Biochemist: The target is the quinol monooxygenase YgiN from Thermoactinomycetaceae: MNTHFGMYVKFTSHKGKRDLLVKELLTAAKNLQSIEGCLLYIINSSSSDENTVWVTEVWESPEAHKASLLLEESKAAIERAKNLIISVESIELSTIGGKGL

The starting nanobody, numbered sequentially along its chain, is: EVQLVESGGGVVQPGGSLRLSCAASGSLAEFGIAAWYRQAPGKQRELVALILSSRSTKSADSVKGRFTISRVNAKDTVYLQMNSLRPEDTALYYCYMFKDYPPDYEEYWGQGTLVTVSS

Predicted complex (target, then binder):
Amino acid sequence: MNTHFGMYVKFTSHKGKRDLLVKELLTAAKNLQSIEGCLLYIINSSSSDENTVWVTEVWESPEAHKASLLLEESKAAIERAKNLIISVESIELSTIGGKGL
Amino acid sequence: EVQLVESGGGVVQPGGSLRLSCAASGSLAEFGIAAWYRQAPGKQRELVALILSSRSTKSADSVKGRFTISRVNAKDTVYLQMNSLRPEDTALYYCYMFKDYPPDYEEYWGQGTLVTVSS
């Protein structure tokens, strides 16, 4: 059974900034469409907390994820988004499989 | 502030070997990613190899099987062992270190060390 590198990433935005953060994350997701090492990148607004965005990520490996951070487009996205964000928390996972993969 | 100093570049014949070293002025253990980049004349800078704090590595397809990146945190040093060198490996080689601290990051570049592979 092949597993992949999964992450649940919780972004807490500044008050009133969640919609802008979602726009930046959607841009990042669009840029990742051409990246073979990224298998899934889903942006979710929290239904219960107006300042929270969850991202569900699946990567071929931790190395693929880290290499994506070094891309100039990724750094540019971080620069645009960092002032919208109070905190980032993540949970690392071994992704075993499922529908959509 | 961290400074990176490369050494080990030089002129070598095709098929030869070189070992590049990158000494960090601060603690290398703080950086989750260390890497080597290169830039050939008239070309864009490209990633050659990276190594994570876990010691897992990734290399560009063009150098797989020939170049090996390693890190020794006790010496605050990252190495690039370059074997079976080819003329197309001629470039200025840069040491690079990256630390993410979401929502931001820090990155540091060395000055570069020149590798010339002449036939």

Structural biologist: Every structure and outcome here is a computational prediction, not an assay result.

Biochemist: Is the nanobody variant P103->I, in CDR3, likely to gain or lose affinity?

Structural biologist: Likely to lose it. The binder's P103 rests against target K82 and I85, while isoleucine meets I85 and V88. Elsewhere, binder Y96 loses its hydrogen bond to target K75, and binder P102 leaves V88. The loop may be shifting for too little new packing.

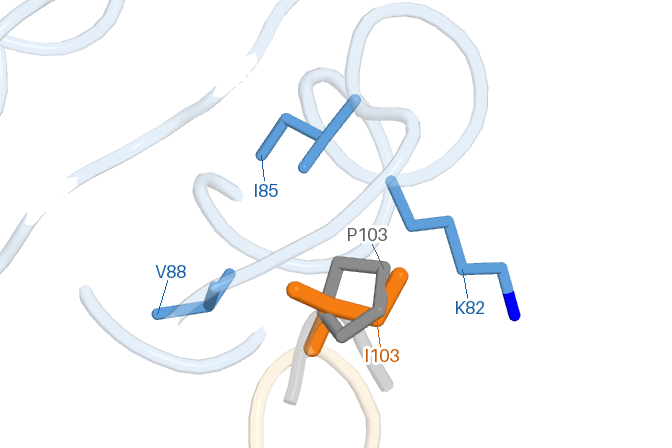
P103->I beside target K82, I85 and V88, with the old side chain gray, the new one orange and target residues blue. Throughout, dashed lines are the polar contacts of just the one model drawn; a bond that most other predictions lack is treated as absent in the text.

Biochemist: Do I33->V, L50->I, T57->I and Y105->L together leave affinity intact?

Structural biologist: No, predicted affinity drops sharply, and the variant cannot be placed reliably. In the parent, binder I33 and L50 cover the target helix at K66, A67 and L70, while binder T57 is peripheral. Binder Y105 lies on target K75 and I78 and hydrogen-bonds to E79. Smaller side chains may thin that packing, but no single swap can be blamed.

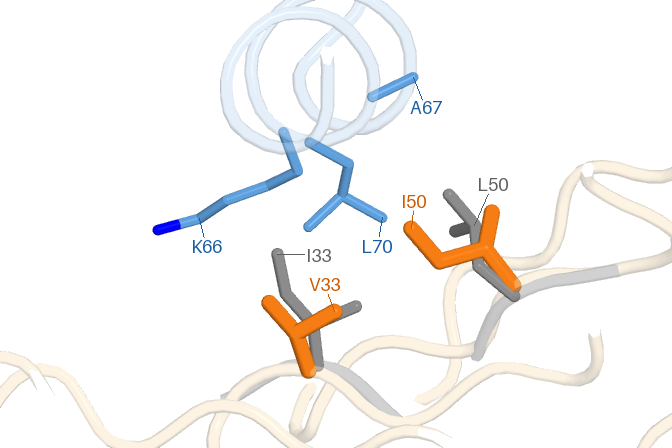
I33->V and L50->I near target K66, A67 and L70, with the variant laid onto the parent's pose.

Biochemist: True or false: I33->L, L52->H, Y96->L and P103->W would cost some binding.

Structural biologist: True, the predicted loss is large, with no trustworthy pose. The swaps span the interface, including binder L52 in CDR2, against target E63 and K66. Leucine cannot make Y96's hydrogen bond to target K75, but the individual effects are unresolved.

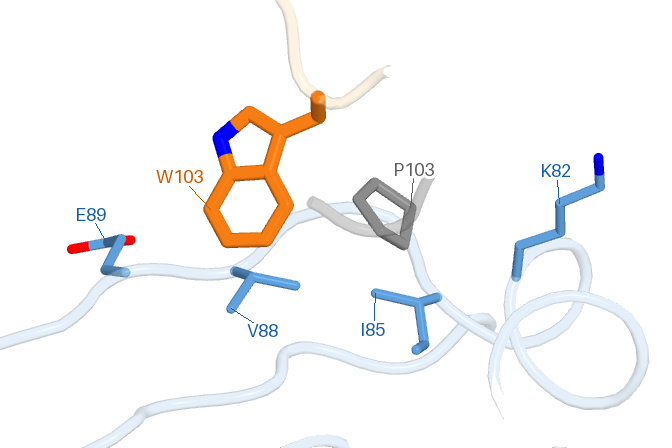
P103->W near target K82, I85, V88 and E89, with the variant superimposed on the parent's pose.

Biochemist: Suppose D104->W goes into CDR3. What happens to binding?

Structural biologist: It would probably weaken greatly. Binder D104 forms a salt bridge with target K82, though it sits near the like-charged E79. Tryptophan merely leans on K82, and the binder's Y96 again loses its bond to target K75. I suspect the bulky ring suits this charged spot poorly.

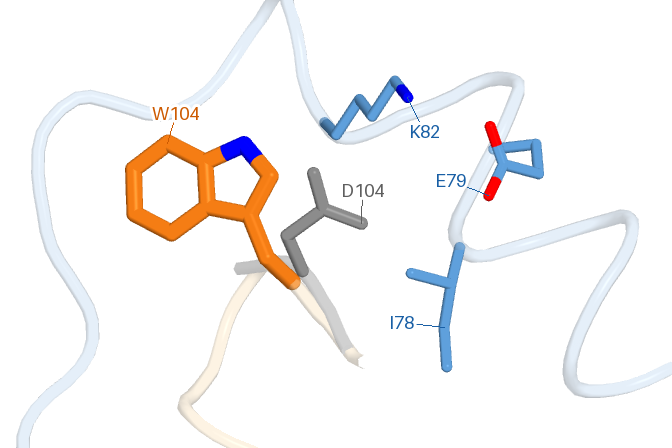
D104->W beside target I78, E79 and K82.

Biochemist: Is the variant with K58->R, Y96->L, F98->Y and D104->R worse than the parent?

Structural biologist: Yes, it is predicted to be far worse, and it docks differently. Binder L96 and R104 hold no lasting contact. Binder F98 covers target L69 and L70, whereas tyrosine meets K66 and L70. Binder R58 reaches target L71 and the backbone of E36, which apparently cannot offset the losses.

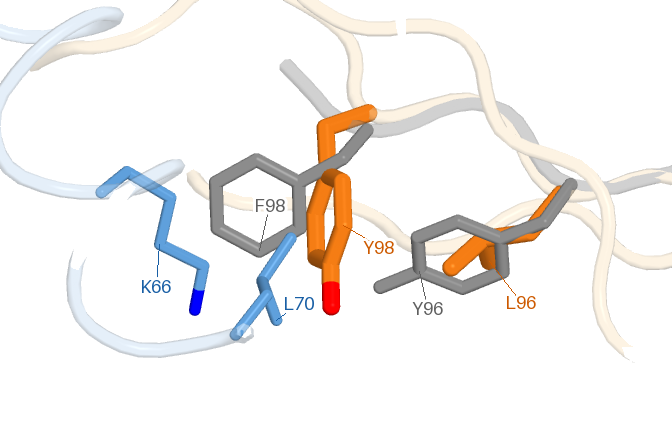
F98->Y and Y96->L near target K66 and L70, with the parent laid onto the new pose.

Biochemist: Up, down or flat: binding after P103->N?

Structural biologist: Far down, in the prediction. The pose changes, and asparagine finds nothing to replace proline's contacts with target K82 and I85. A small polar amide probably offers little to this largely nonpolar patch.

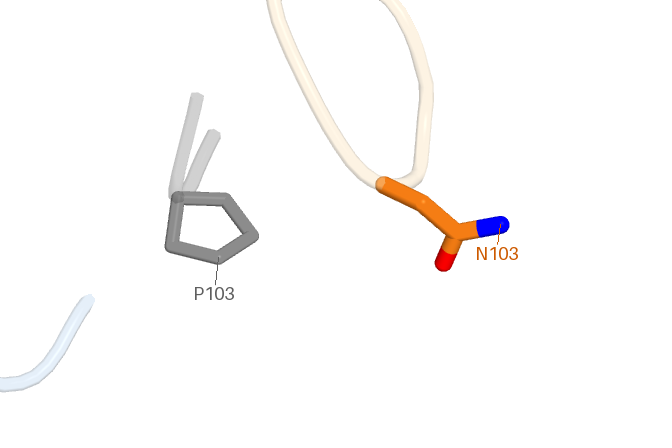
P103->N, with the parent laid onto the new pose and no target residue close enough to draw.

Biochemist: Are G32->D, L52->F, P102->L and P103->W likely to gain or lose affinity?

Structural biologist: Likely to gain it, and this becomes the parent. In CDR1, binder D32 adds a salt bridge to target K66. Binder F52 lies on target E63 and A67, binder L50 leaves A67, and binder S54 takes over from S56 in hydrogen-bonding to E63. Binder L102 extends from target V88 along the strand to E89 and S90. Binder W103 nestles among target F11, L25, I78, A81 and V88, a hydrophobic pocket that plausibly suits a large ring. That tryptophan also appears in an earlier, poorly ranked combination, so context matters.

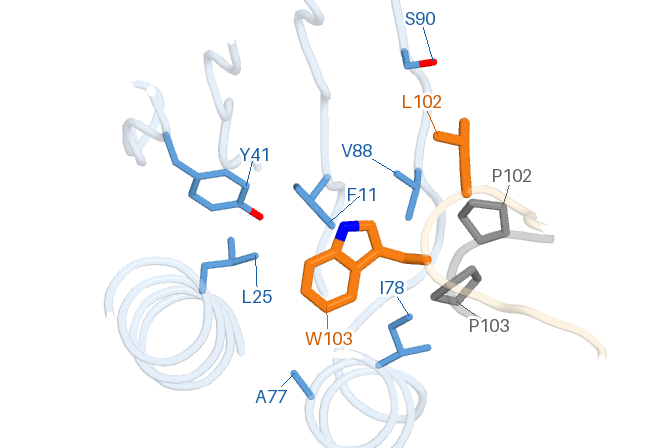
P103->W and P102->L among target F11, L25, Y41, A77, I78, V88 and S90.

Biochemist: Do D32->N, S56->K, D100->H and Y105->F leave affinity intact?

Structural biologist: No, computed affinity falls steeply, and no dependable pose emerges. The binder gives up both aspartates that pair with target K66, plus the Y105 hydroxyl that bonds to target E79. Adding lysine at the marginal position 56 makes it more positive still. Lost charge pairing is a plausible cause.

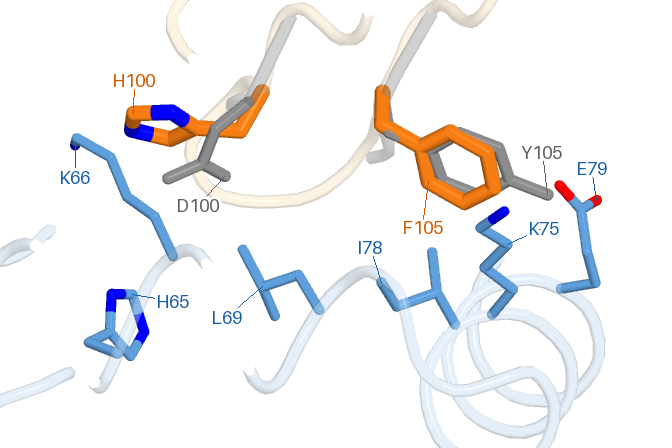
D100->H and Y105->F near target H65, K66, L69, K75, I78 and E79, with the variant laid onto the parent's pose.

Biochemist: True or false: D32->N alone would cost some binding.

Structural biologist: True, predicted binding is lower. The salt bridge disappears, and asparagine only grazes target K66. Since the two side chains have nearly the same shape, the charge seems to be what counts.

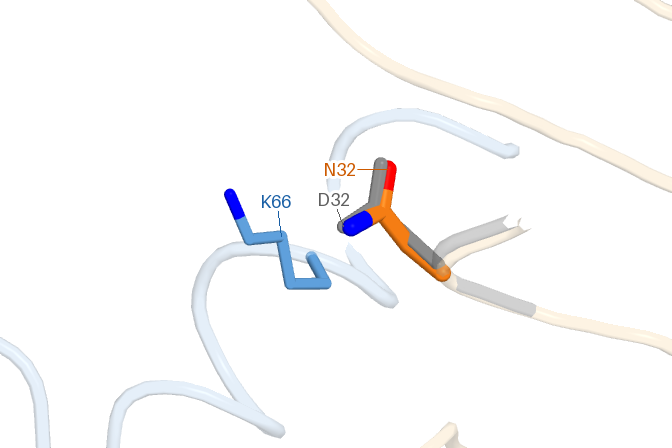
D32->N beside target K66.

Biochemist: Suppose Y101->L is introduced in CDR3. What happens?

Structural biologist: Binding would likely improve, and the swap is carried forward. Neither side chain stays in touch with the target, so the contacts don't explain the gain.

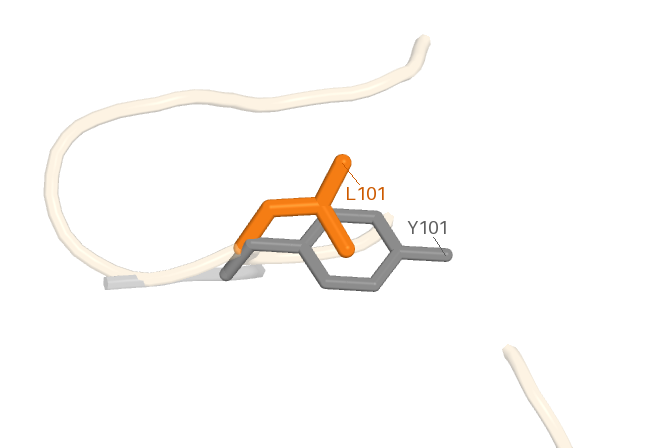
Y101->L, with no target residue near enough to show.

Biochemist: Is the variant with I33->L, F98->L, L102->Y and D104->S worse than the parent?

Structural biologist: Yes, much worse by prediction. Binder L33 loses target K66, L98 loses target L70, and Y102 loses target E89. Binder S104 has no salt bridge to target K82. Binder Y105 picks up target L69 but drops its bond to E79, and binder D100's salt bridge to target K66 breaks. The damage may be cumulative.

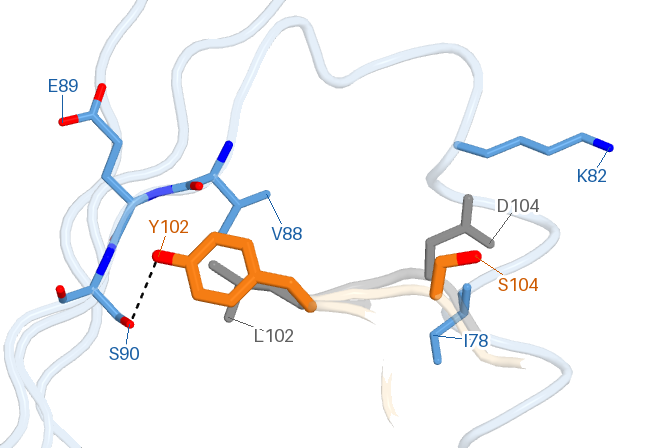
L102->Y and D104->S near target I78, K82, V88, E89 and S90.

Biochemist: Up, down or flat after D32->G, F52->L, L102->P and W103->P?

Structural biologist: Sharply down in the model, with a different pose. These swaps restore the starting residues while keeping L101. Neither proline holds on to the target, the binder's position 32 loses its salt bridge, and binder L52 moves to target A64. This supports the earlier swaps as a group, and suggests L101 cannot carry the interface without them.

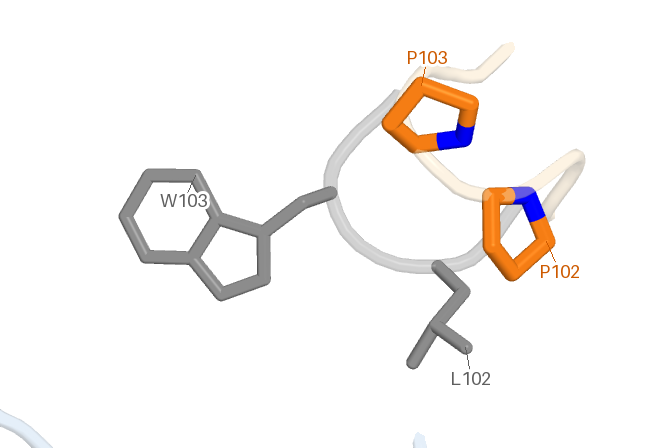
W103->P and L102->P, with the parent laid onto the new pose and no target residue within drawing range.

Biochemist: Are I33->N, L50->F, D100->N and D104->G likely to gain or lose affinity?

Structural biologist: Likely to lose a great deal, and the placement becomes uncertain. The binder trades nonpolar I33, which covers target K66 and L70, for a polar amide, and enlarges the barely engaged L50. It also loses the charges that pair with target K66 and K82 from positions 100 and 104. Any of these could contribute.

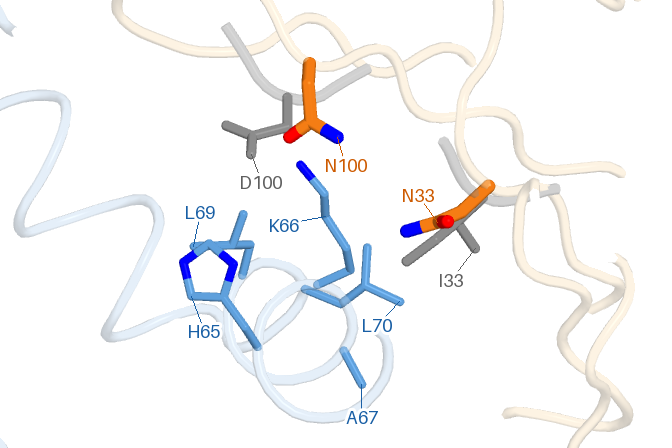
D100->N and I33->N near target H65, K66, A67, L69 and L70, with the variant laid onto the parent's pose.

Biochemist: Does L28->I, in CDR1, leave affinity intact?

Structural biologist: Yes, predicted affinity is about the same, and the parent stays. The swap is conservative, and neither residue engages the target.

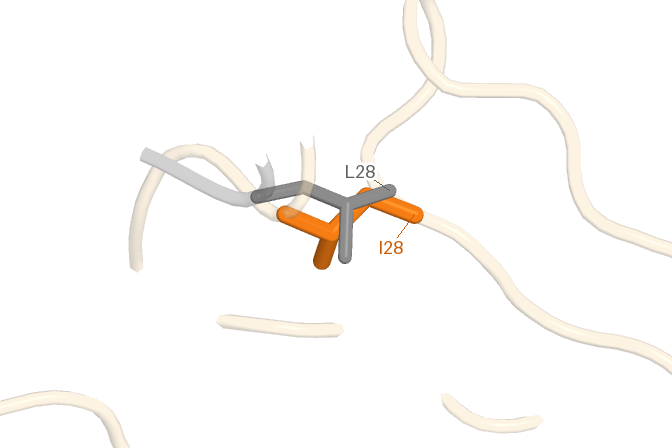
L28->I, with no target residue close enough to draw.

Biochemist: True or false: R55->E, in CDR2, would cost some binding.

Structural biologist: False; binding is predicted to hold about level, so the parent is unchanged. Neither side chain has a steady partner on the target, which may be why even reversing the charge is tolerated.

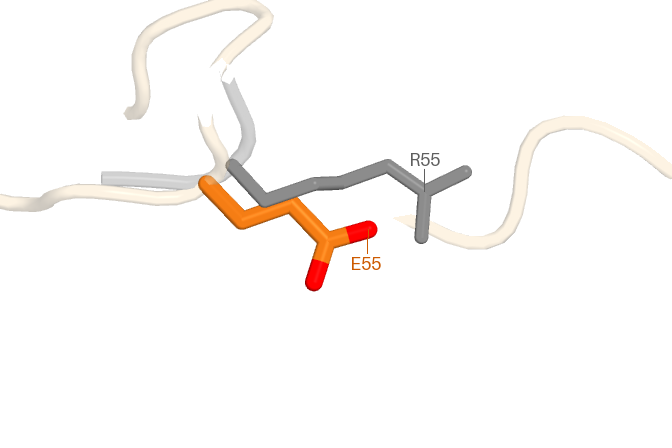
R55->E, with no target residue nearby to show.

Biochemist: Suppose D32->E, F98->M, D100->G and Y105->F go in together. What happens?

Structural biologist: Binding would probably weaken considerably. Binder E32 keeps the salt bridge to target K66, but G100 loses its own, along with the contact to target L69. Binder M98 no longer covers target L70, and F105 cannot hydrogen-bond to target E79. Binder W103 gains target I85, but Y96 loses its bond to target K75 and L102 slips off target V88 and E89. Retaining the acid at 32 is apparently not enough.

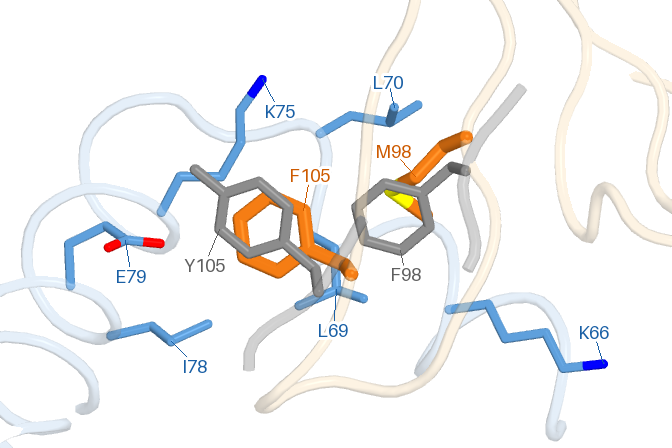
Y105->F and F98->M near target K66, L69, L70, K75, I78 and E79.

Biochemist: Is the variant with L28->I, A34->L, K58->R and D104->Q worse than the parent?

Structural biologist: No, it is predicted to be better, and becomes the parent. Binder I28 and L34 make no steady contact, and R58 only brushes target E63, A64 and A67. Binder Q104 skims target I78, giving up the K82 salt bridge but also the like-charge encounter with E79. That trade might help, though the contacts don't settle the cause. The salt bridge, at least, looks dispensable here.

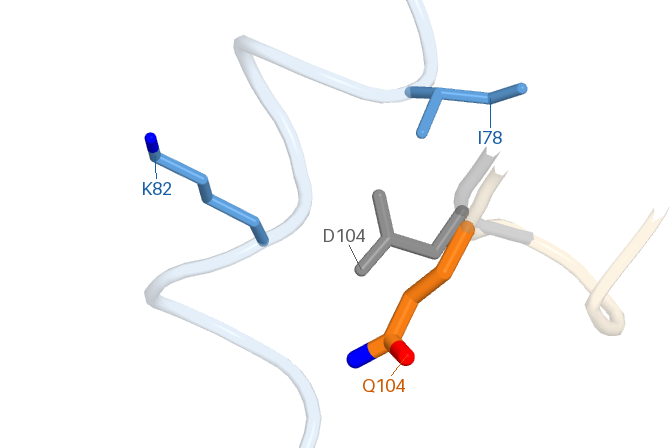
D104->Q near target I78 and K82.

Biochemist: Up, down or flat: binding after Y105->W?

Structural biologist: Down, as modelled. In this parent, binder Y105 rests on target K75 and I78 without its earlier hydrogen bond. Tryptophan also reaches target E79, but binder W103 loses target A77. The larger ring may nudge W103 within its pocket.

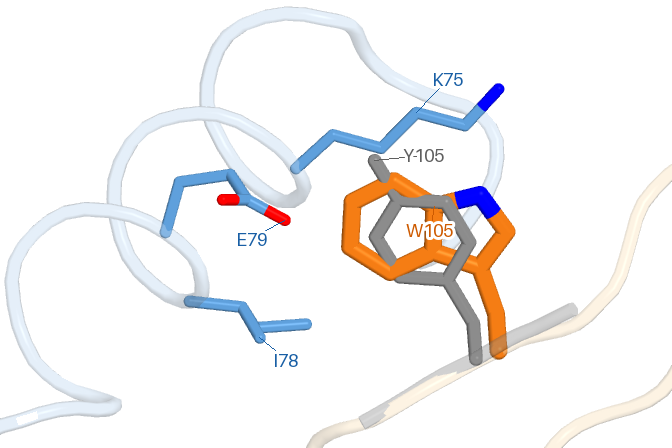
Y105->W beside target K75, I78 and E79.

Biochemist: Are I33->V, T57->S, L102->W and W103->F likely to gain or lose affinity?

Structural biologist: Likely to lose it heavily. Binder V33 loses target K66, W102 loses target E89, and position 57 stays out of contact. Binder F103 still occupies the pocket, exchanging target A77 for I85. The fit may be looser at several places, so phenylalanine alone can't be blamed.

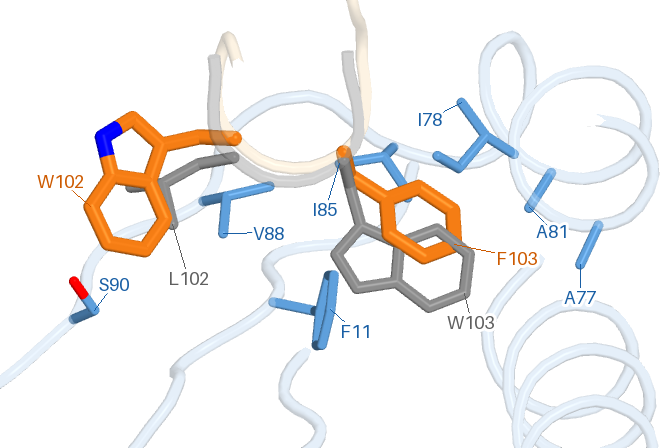
W103->F and L102->W among target F11, A77, I78, A81, I85, V88 and S90.

Biochemist: Which design comes out best overall?

Structural biologist: The one carrying L28->I, G32->D, A34->L, L52->F, K58->R, Y101->L, P102->L, P103->W and D104->Q. It is predicted to bind far better than the start, with a confidently modelled interface. Its sequence is: EVQLVESGGGVVQPGGSLRLSCAASGSIAEFDILAWYRQAPGKQRELVALIFSSRSTRSADSVKGRFTISRVNAKDTVYLQMNSLRPEDTALYYCYMFKDLLWQYEEYWGQGTLVTVSS

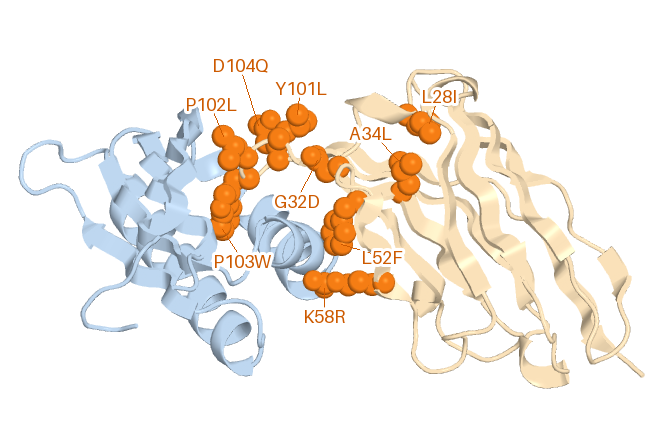
The whole final complex, with the target pale blue, the binder pale orange and side chains that differ from the start as orange spheres.

Biochemist: So what does this target want from a binder?

Structural biologist: The predictions favor a large aromatic at binder position 103, with tryptophan filling the pocket of target F11, L25, A77, I78 and A81. Beside it, leucine at 102 follows the target strand from V88 to S90. They favor acids at binder 32 and 100, both pairing with target K66, though only the charge at 32 is tested alone.

Along the target helix from E63 to L70, they favor nonpolar cover from binder I33, F52 and F98, with S54 hydrogen-bonding to E63. Target K75 is held by a hydrogen bond from binder Y96, a salt bridge from E107 and packing from Y105, which also covers target I78. At binder 104, neutral glutamine is acceptable.

The predictions argue against neutralizing binder D32, putting asparagine or isoleucine at 103, or putting tryptophan at 104 or 105. Combinations that alter binder I33, Y96, F98 or D100 all fare badly, although none isolates those positions.